The target was the RNA polymerase sigma-70 factor from Bacteroidota, possibly a single domain of it.

Target sequence: MLANREQELLLEIASGSEPAFRELFQAYRRKLFTYIFKTTSSREIAEDTVQEIFLKLWSVRKTLPAIGNMNAYLHRMAHNYAYQGFRRLAKETLLLDHLSKQEEGYTRSPVQELQSKEVAAYIQGLVDRLTPQQRKVFLLSREDGLKQEEIASRLNISISTVKKHMVDALAFLREEIRQNYSLYATALIVVHQL

Starting minibinder sequence: MKMSVEKRESLLDTVASFLRQFFDVGEEFERIVKEIREFIRNPNATDDDYYKLGEKIFSSNLDNAVKGILLIVLAVIDVSR

Co-folded model of the target and the binder:
Amino acid sequence: MLANREQELLLEIASGSEPAFRELFQAYRRKLFTYIFKTTSSREIAEDTVQEIFLKLWSVRKTLPAIGNMNAYLHRMAHNYAYQGFRRLAKETLLLDHLSKQEEGYTRSPVQELQSKEVAAYIQGLVDRLTPQQRKVFLLSREDGLKQEEIASRLNISISTVKKHMVDALAFLREEIRQNYSLYATALIVVHQL
Amino acid sequence: MKMSVEKRESLLDTVASFLRQFFDVGEEFERIVKEIREFIRNPNATDDDYYKLGEKIFSSNLDNAVKGILLIVLAVIDVSR
Repeated sequence: MLANREQELLLEIASGSEPAFRELFQAYRRKLFTYIFKTTSSREIAEDTVQEIFLKLWSVRKTLPAIGNMNAYLHRMAHNYAYQGFRRLAKETLLLDHLSKQEEGYTRSPVQELQSKEVAAYIQGLVDRLTPQQRKVFLLSREDGLKQEEIASRLNISISTVKKHMVDALAFLREEIRQNYSLYATALIVVHQL
Repeated sequence: MKMSVEKRESLLDTVASFLRQFFDVGEEFERIVKEIREFIRNPNATDDDYYKLGEKIFSSNLDNAVKGILLIVLAVIDVSR
């Protein structure tokens, strides 16, 4: 969006123009969604945050022409509303955990019980999904703190092979965690409280 | 739904240990973990302190998975005060 066109829209929006507001919304909504989703991996938080931003923009529309940098302003709002979204999810997670622990007579849903066990096993099984050699190299490096030369000697393989196994192990593990990071965060919270 | 200071620090330590095991973390990560610990230990911490830490994590050079996990854990630490 050109700077002159954007300022014209903000002036029209300040005067109550819904068509100008729709144009501003369409210009920014996908970029904001993508920005929030890239970091949060949560469609729910990203969608909610975009909605909150534009509800707030309309409510304060008379002040918008005075904003010197709309992009920076929108990113600041995106962060603040996203953090409120994380708070809501955190409260829901803690509430569900609390209720499941207080029910006597074991009235918890079998689905809730199974999901908690699956999440815990998922963390424990992450390293087990590596090949045997990849797993050995990863554990010797990250749990035992051995240097690559020491790993090579211990396993009777070349340093080059140790490096390859480590690169492959980390690539797999990190991608798995990136694709499911909210599940891993939830699992760590749940396992820690057990 | 409150957690003690000790439980919140233990949660942070568990999460940080997990992230160190799977990611090449550095000085920026350790600085952020220290700031979250200071947040946990501050009985007068405000919503603004939460937002400032969230912004620091969001704007960091950390892996997106590290950011996401820290943001969720920070939110749990905050709401369980």

All structures and effects on binding described here were predicted rather than measured, and may be mistaken.

The first round changed the binder's methionine 1 to glycine and methionine 3 to tyrosine, and computed binding stayed level. Gly1 gave up methionine's packing against the target's Leu94, Leu95 and His98, while Tyr3 reached Leu94 and hydrogen-bonded to Gln193. Loss and gain may have cancelled. The starting design remained the template, the best design so far, on which each round was built.

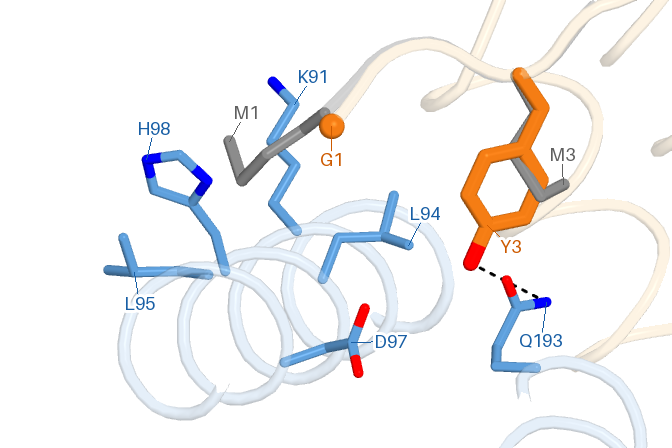
Methionine 1 to glycine and methionine 3 to tyrosine near Leu94, His98 and Gln193, with old side chains gray, new ones orange and target residues blue. Throughout, dashed lines are the polar contacts of just the one model drawn; the text goes by what most predictions agree on, which may be fewer bonds.

Changing threonine 14 to arginine and arginine 20 to tyrosine, both in the binder's first helix, also left predicted affinity about the same. Arg14 lay against the target's His192, but the binder's Ser10 lost its hydrogen bond to that histidine. Tyr20, like the arginine before it, only grazed the target's Arg142.

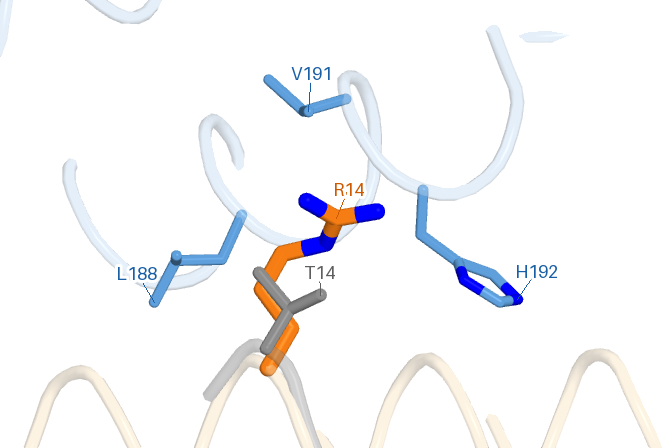
Threonine 14 to arginine, beside the target's Leu188, Val191 and His192.

In the third round, phenylalanine 18 to methionine with glycine 68 to histidine was predicted to impair binding. Phe18 had rested on the target's Ile177, Tyr184 and Leu188, of which methionine retained only Leu188. His68, in the fourth helix, added backbone hydrogen bonds with the target's Thr39 and Thr40. Either the lost aromatic packing or the added bulk could have been responsible.

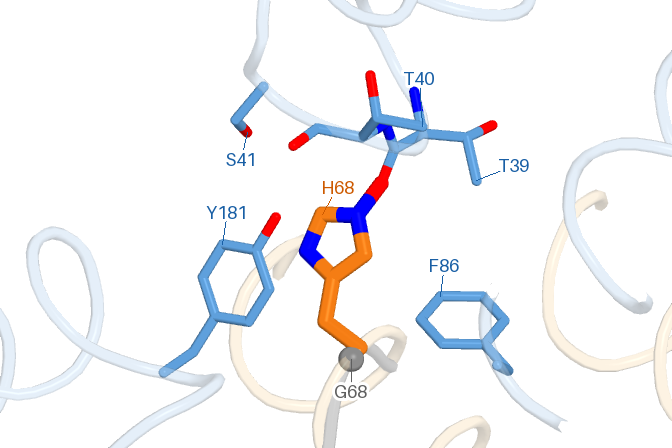
Glycine 68 to histidine, with the target's Thr39, Thr40 and Tyr181.

With tyrosine 51 to tryptophan and alanine 65 to serine, the modelled interface deteriorated. The larger ring, in the third helix, left the target's Tyr83 and Gln84 for Arg76 and Asn80, and Ser65 lost contact with the target's Ile177. The binder's Tyr50 and Glu55 also lost hydrogen bonds to Tyr83, suggesting a wider disturbance of this helix.

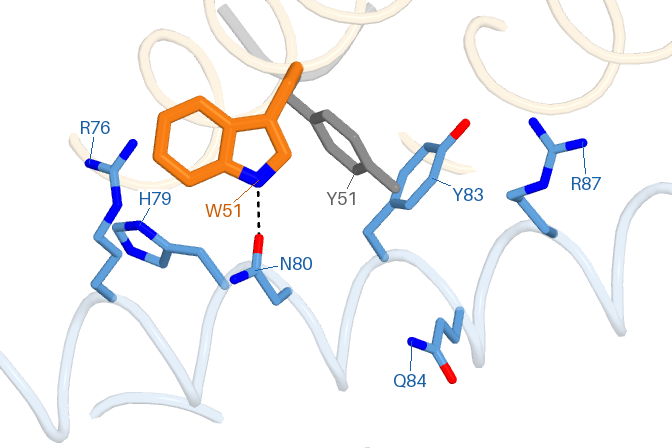
Tyrosine 51 to tryptophan, among the target's Arg76, Asn80, Tyr83 and Gln84.

Computed binding went down sharply in the fifth round, after phenylalanine 58 to lysine and glycine 68 to aspartate. Phe58 had nestled among the target's Tyr35, Thr39, His79 and Tyr83, and Gly68 had lain near Tyr181. The variant could not be placed reliably on the target, so its contacts were unknown. Burying charges beside these rings would plausibly be costly.

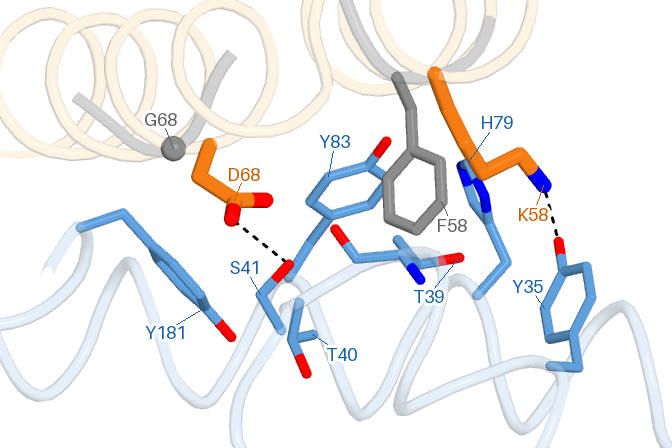
Phenylalanine 58 to lysine and glycine 68 to aspartate, with the target's Tyr35, Thr39, Tyr83 and Tyr181.

Methionine 3 to serine, paired with isoleucine 69 to valine, was expected to reduce affinity. Val69 still met the target's Tyr181 and Ala185, though with one carbon fewer. Ser3 made no consistent contact, and the binder's Met1 came away from the target's Leu94, Leu95 and His98. Thinner hydrophobic packing at either site might account for the decline.

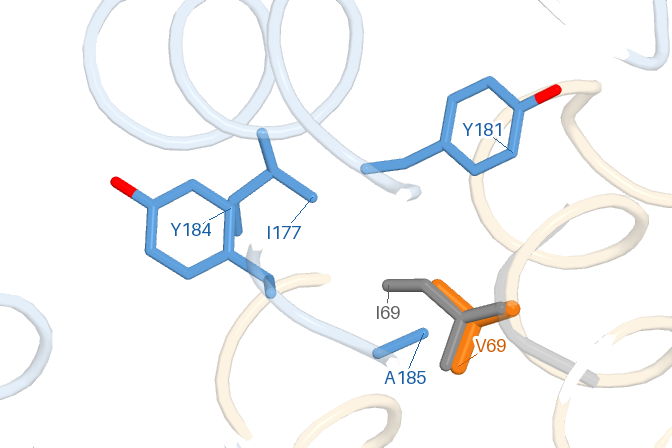
Isoleucine 69 to valine, next to the target's Tyr181 and Ala185.

The seventh round, aspartate 47 to asparagine and glutamate 55 to alanine, had little effect on computed binding. Asn47 gave up a salt bridge to the target's Arg87, and Ala55 lost side-chain hydrogen bonds to the target's His79 and Tyr83. These polar interactions seemed dispensable, perhaps because water competes well for such groups.

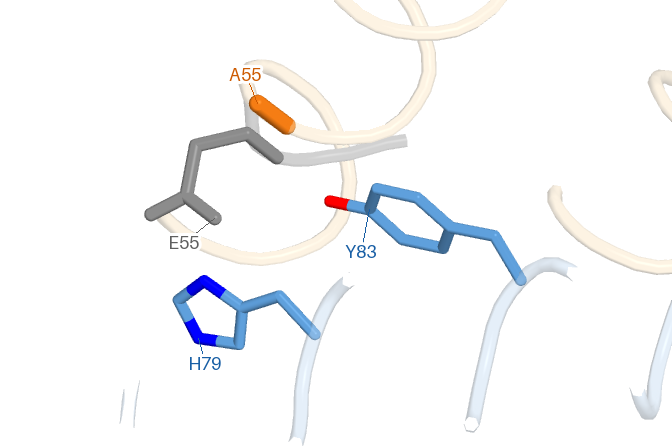
Glutamate 55 to alanine, facing the target's His79 and Tyr83.

Leucine 11 to threonine and glycine 68 to tryptophan together were predicted to impair binding. Thr11 exchanged leucine's contacts with the target's Ile189 and His192 for Leu194. Trp68 touched the target's Thr39, Thr40, Phe86, Tyr181 and Leu183, but the binder's Ala65, Ile72 and Val76 each lost some packing. The large ring may have propped the fourth helix away from the target.

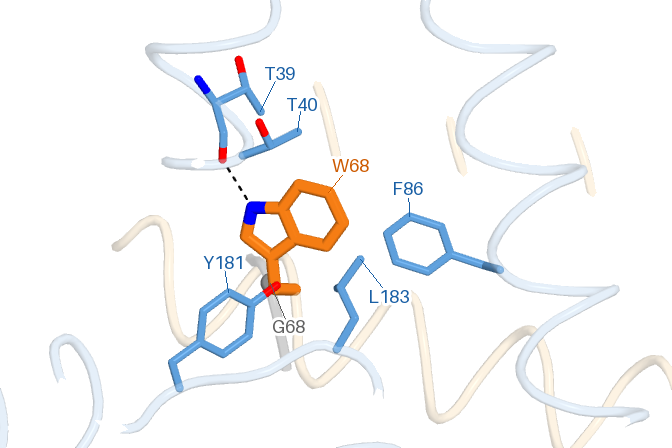
Glycine 68 to tryptophan, amid the target's Thr39, Thr40, Phe86, Tyr181 and Leu183.

The modelled interface held steady in the ninth round, with phenylalanine 22 to leucine and glutamate 55 to aspartate. At the end of the first helix, Leu22 fell short of the target's Leu126 and Val127 but kept Phe138, Leu173 and Ile177, which apparently sufficed. Asp55 preserved the hydrogen bonds to the target's His79 and Tyr83.

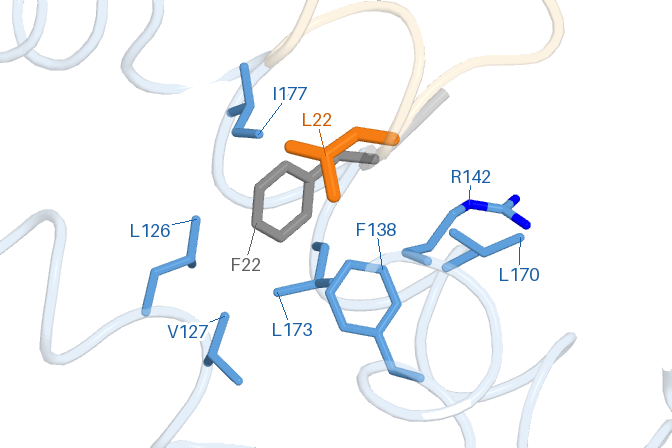
Phenylalanine 22 to leucine, with the target's Leu126, Val127, Phe138, Leu173 and Ile177.

When phenylalanine 22 to methionine was combined with glycine 54 to serine, computed binding went down. Met22 kept the same partners as leucine had, so its contacts did not explain the difference. Ser54 pressed against the target's Tyr83, where glycine had made a backbone hydrogen bond. A hydroxyl there, or methionine's flexibility, may have been unfavorable.

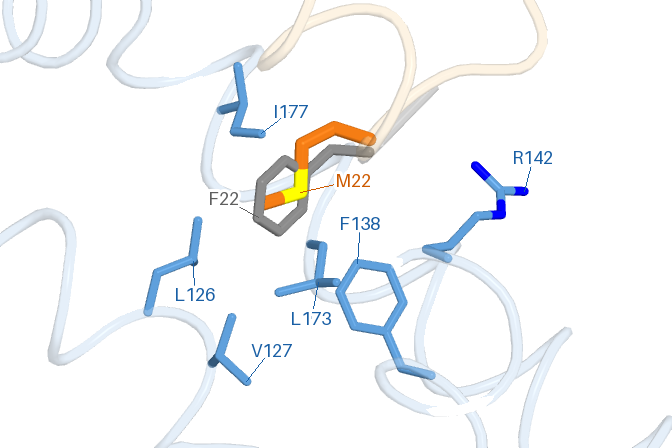
Phenylalanine 22 to methionine, near the target's Phe138, Leu173 and Ile177.

The eleventh round introduced phenylalanine 22 to tryptophan and leucine 71 to isoleucine, and the modelled interface deteriorated severely. Trp22 retained phenylalanine's hydrophobic partners and reached the target's Ile123, but lost the backbone hydrogen bond to Arg174. Ile71 kept the target's Phe86 and lost Tyr83. An overfilled pocket, or branching close to the backbone in the fourth helix, were possible causes.

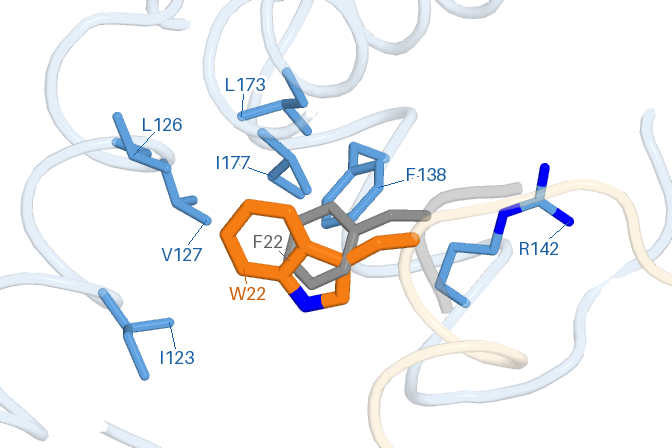
Phenylalanine 22 to tryptophan, among the target's Ile123, Leu126, Val127, Phe138 and Ile177.

Glutamine 21 to methionine, together with isoleucine 72 to arginine, was expected to enhance affinity. Met21 stayed on the target's Phe138, a suitable partner for a nonpolar chain, while giving up a hydrogen bond to Glu143. Arg72 kept the target's Phe86 and Ala185, traded Tyr181 for Leu89, and hydrogen-bonded to Ser182 and Thr186. Arginine's hydrocarbon stem and polar tip appeared to suit this mixed surface, although neither replacement was tested alone. Both entered the template.

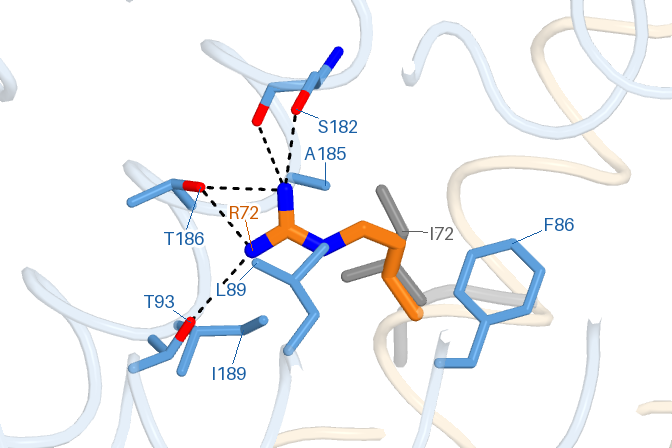
Isoleucine 72 to arginine, with the target's Phe86, Leu89, Ser182, Ala185 and Thr186.

In the thirteenth round, glycine 54 to lysine and glycine 68 to aspartate were predicted to impair binding drastically. The glycines had sat near the target's Tyr83 and Tyr181, respectively, and the variant yielded no dependable bound structure. Asp68 had now featured in both such cases, which cast suspicion on it without clearing Lys54.

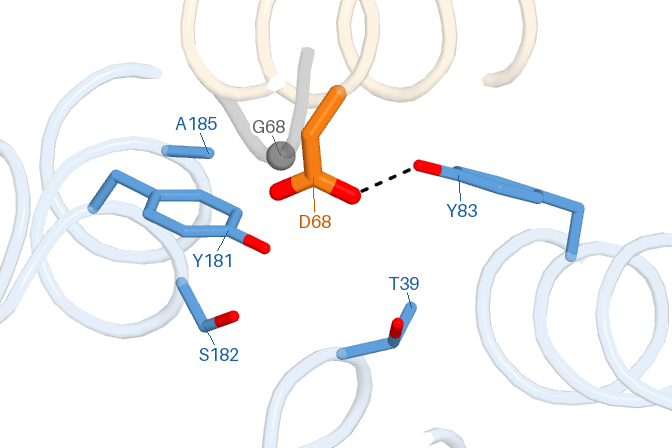
Glycine 68 to aspartate, near the target's Thr39, Tyr181 and Ser182.

Computed binding went down with glycine 68 to phenylalanine and isoleucine 69 to valine. Phe68 packed against the target's Thr40, Ser41 and Tyr181, but Val69 scarcely reached Tyr181 or Ala185, and the binder's Lys67 and Val73 lost contacts. As with histidine and tryptophan, bulk at position 68 may have displaced its neighbors, though valine could have shared the blame.

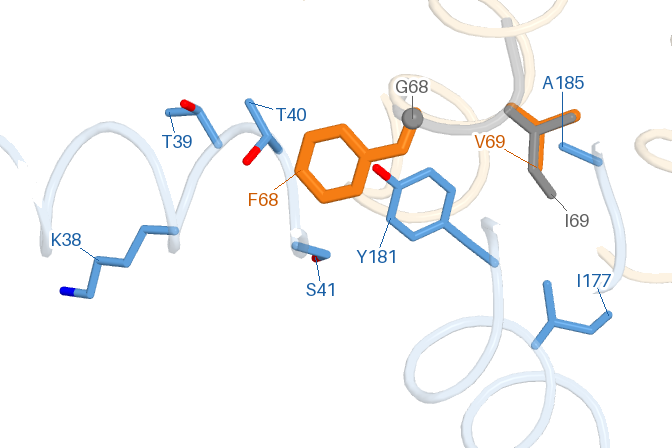
Glycine 68 to phenylalanine and isoleucine 69 to valine, beside the target's Thr40, Ser41, Tyr181 and Ala185.

The fifteenth round, glycine 54 to glutamate and phenylalanine 58 to glutamate, brought a steep fall in predicted affinity. Glu54 merely brushed the target's His79, and Glu58 maintained none of phenylalanine's packing. The binder's Asp47 and Tyr50 also lost their hold on the target's Arg87. The carboxylates, presumably better off in water, seemed to have loosened the third helix from the target.

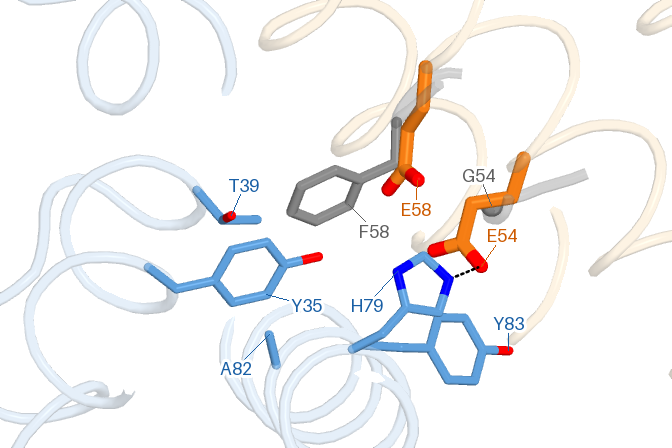
Glycine 54 to glutamate and phenylalanine 58 to glutamate, with the target's Tyr35, His79 and Tyr83.

With glycine 54 to alanine and asparagine 64 to proline, the modelled interface improved. Ala54 packed against the target's Tyr83 in place of glycine's backbone hydrogen bond; unlike serine, lysine or glutamate, it offered the ring a small, wholly nonpolar group. Pro64 kept asparagine's contact with the target's Lys38 and may have stiffened the start of the fourth helix. Their contributions were not separated, and both were carried into the template.

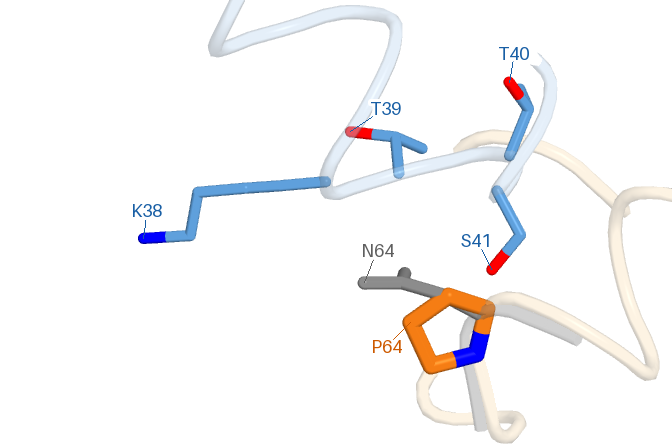
Asparagine 64 to proline, next to the target's Lys38 and Thr39.

In the seventeenth round, valine 15 to threonine and valine 76 to alanine left computed binding essentially unchanged. Thr15, similar in shape to valine, still rested on the target's Leu188. Ala76 lost the target's Ala90 and Leu94 but kept Ile189, so these sites appeared fairly tolerant. Neither replacement was retained.

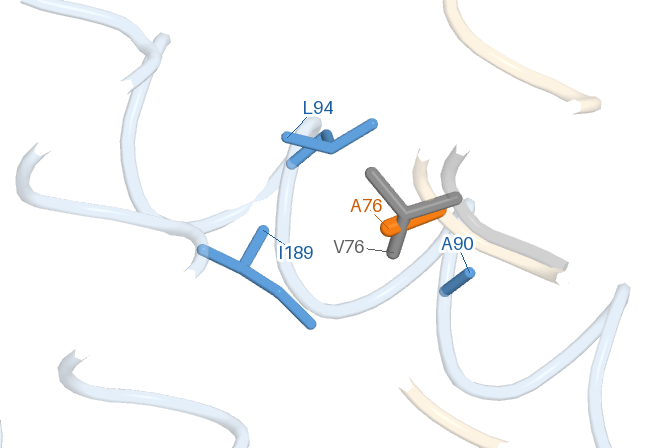
Valine 76 to alanine, with the target's Ala90, Leu94 and Ile189.

The best design overall was therefore the template from the sixteenth round, carrying Met21, Ala54, Pro64 and Arg72. It had a confidently modelled interface and was predicted to bind better than the starting design.

Final minibinder sequence: MKMSVEKRESLLDTVASFLRMFFDVGEEFERIVKEIREFIRNPNATDDDYYKLAEKIFSSNLDPAVKGILLRVLAVIDVSR

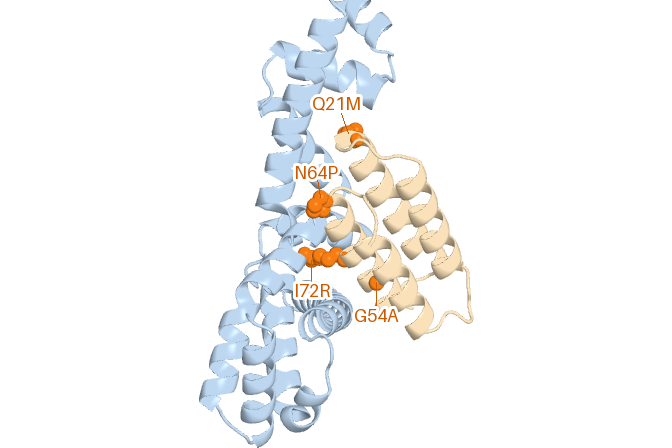
The final complex, with the target pale blue, the binder pale orange and side chains differing from the start as orange spheres.

Because replacements always came in pairs, preferences at single positions remained inferences. On the binder's first helix, the predictions favored hydrophobic side chains: Leu11 against the target's His192, Phe18 against Ile177, Tyr184 and Leu188, Met21 against Phe138, and phenylalanine or leucine at position 22 against Phe138, Leu173 and Ile177. On the third helix, they favored surrounding the target's Tyr83 with Tyr50, Tyr51, a small nonpolar Ala54 and an aromatic Phe58. On the fourth, they favored Pro64 at the start, glycine at 68 and isoleucine at 69 by the target's Tyr181, leucine at 71 on Phe86, and arginine at 72 spanning Phe86, Ser182 and Thr186.

Binder positions 14, 15, 20, 47, 55 and 76 tolerated change. The predictions disfavored designs with charge at 54, 58 or 68, bulk at 68, tryptophan at 22 or 51, or valine at 69. Overall, they favored close hydrophobic fit and room for the helices to approach the target over simply adding contacts.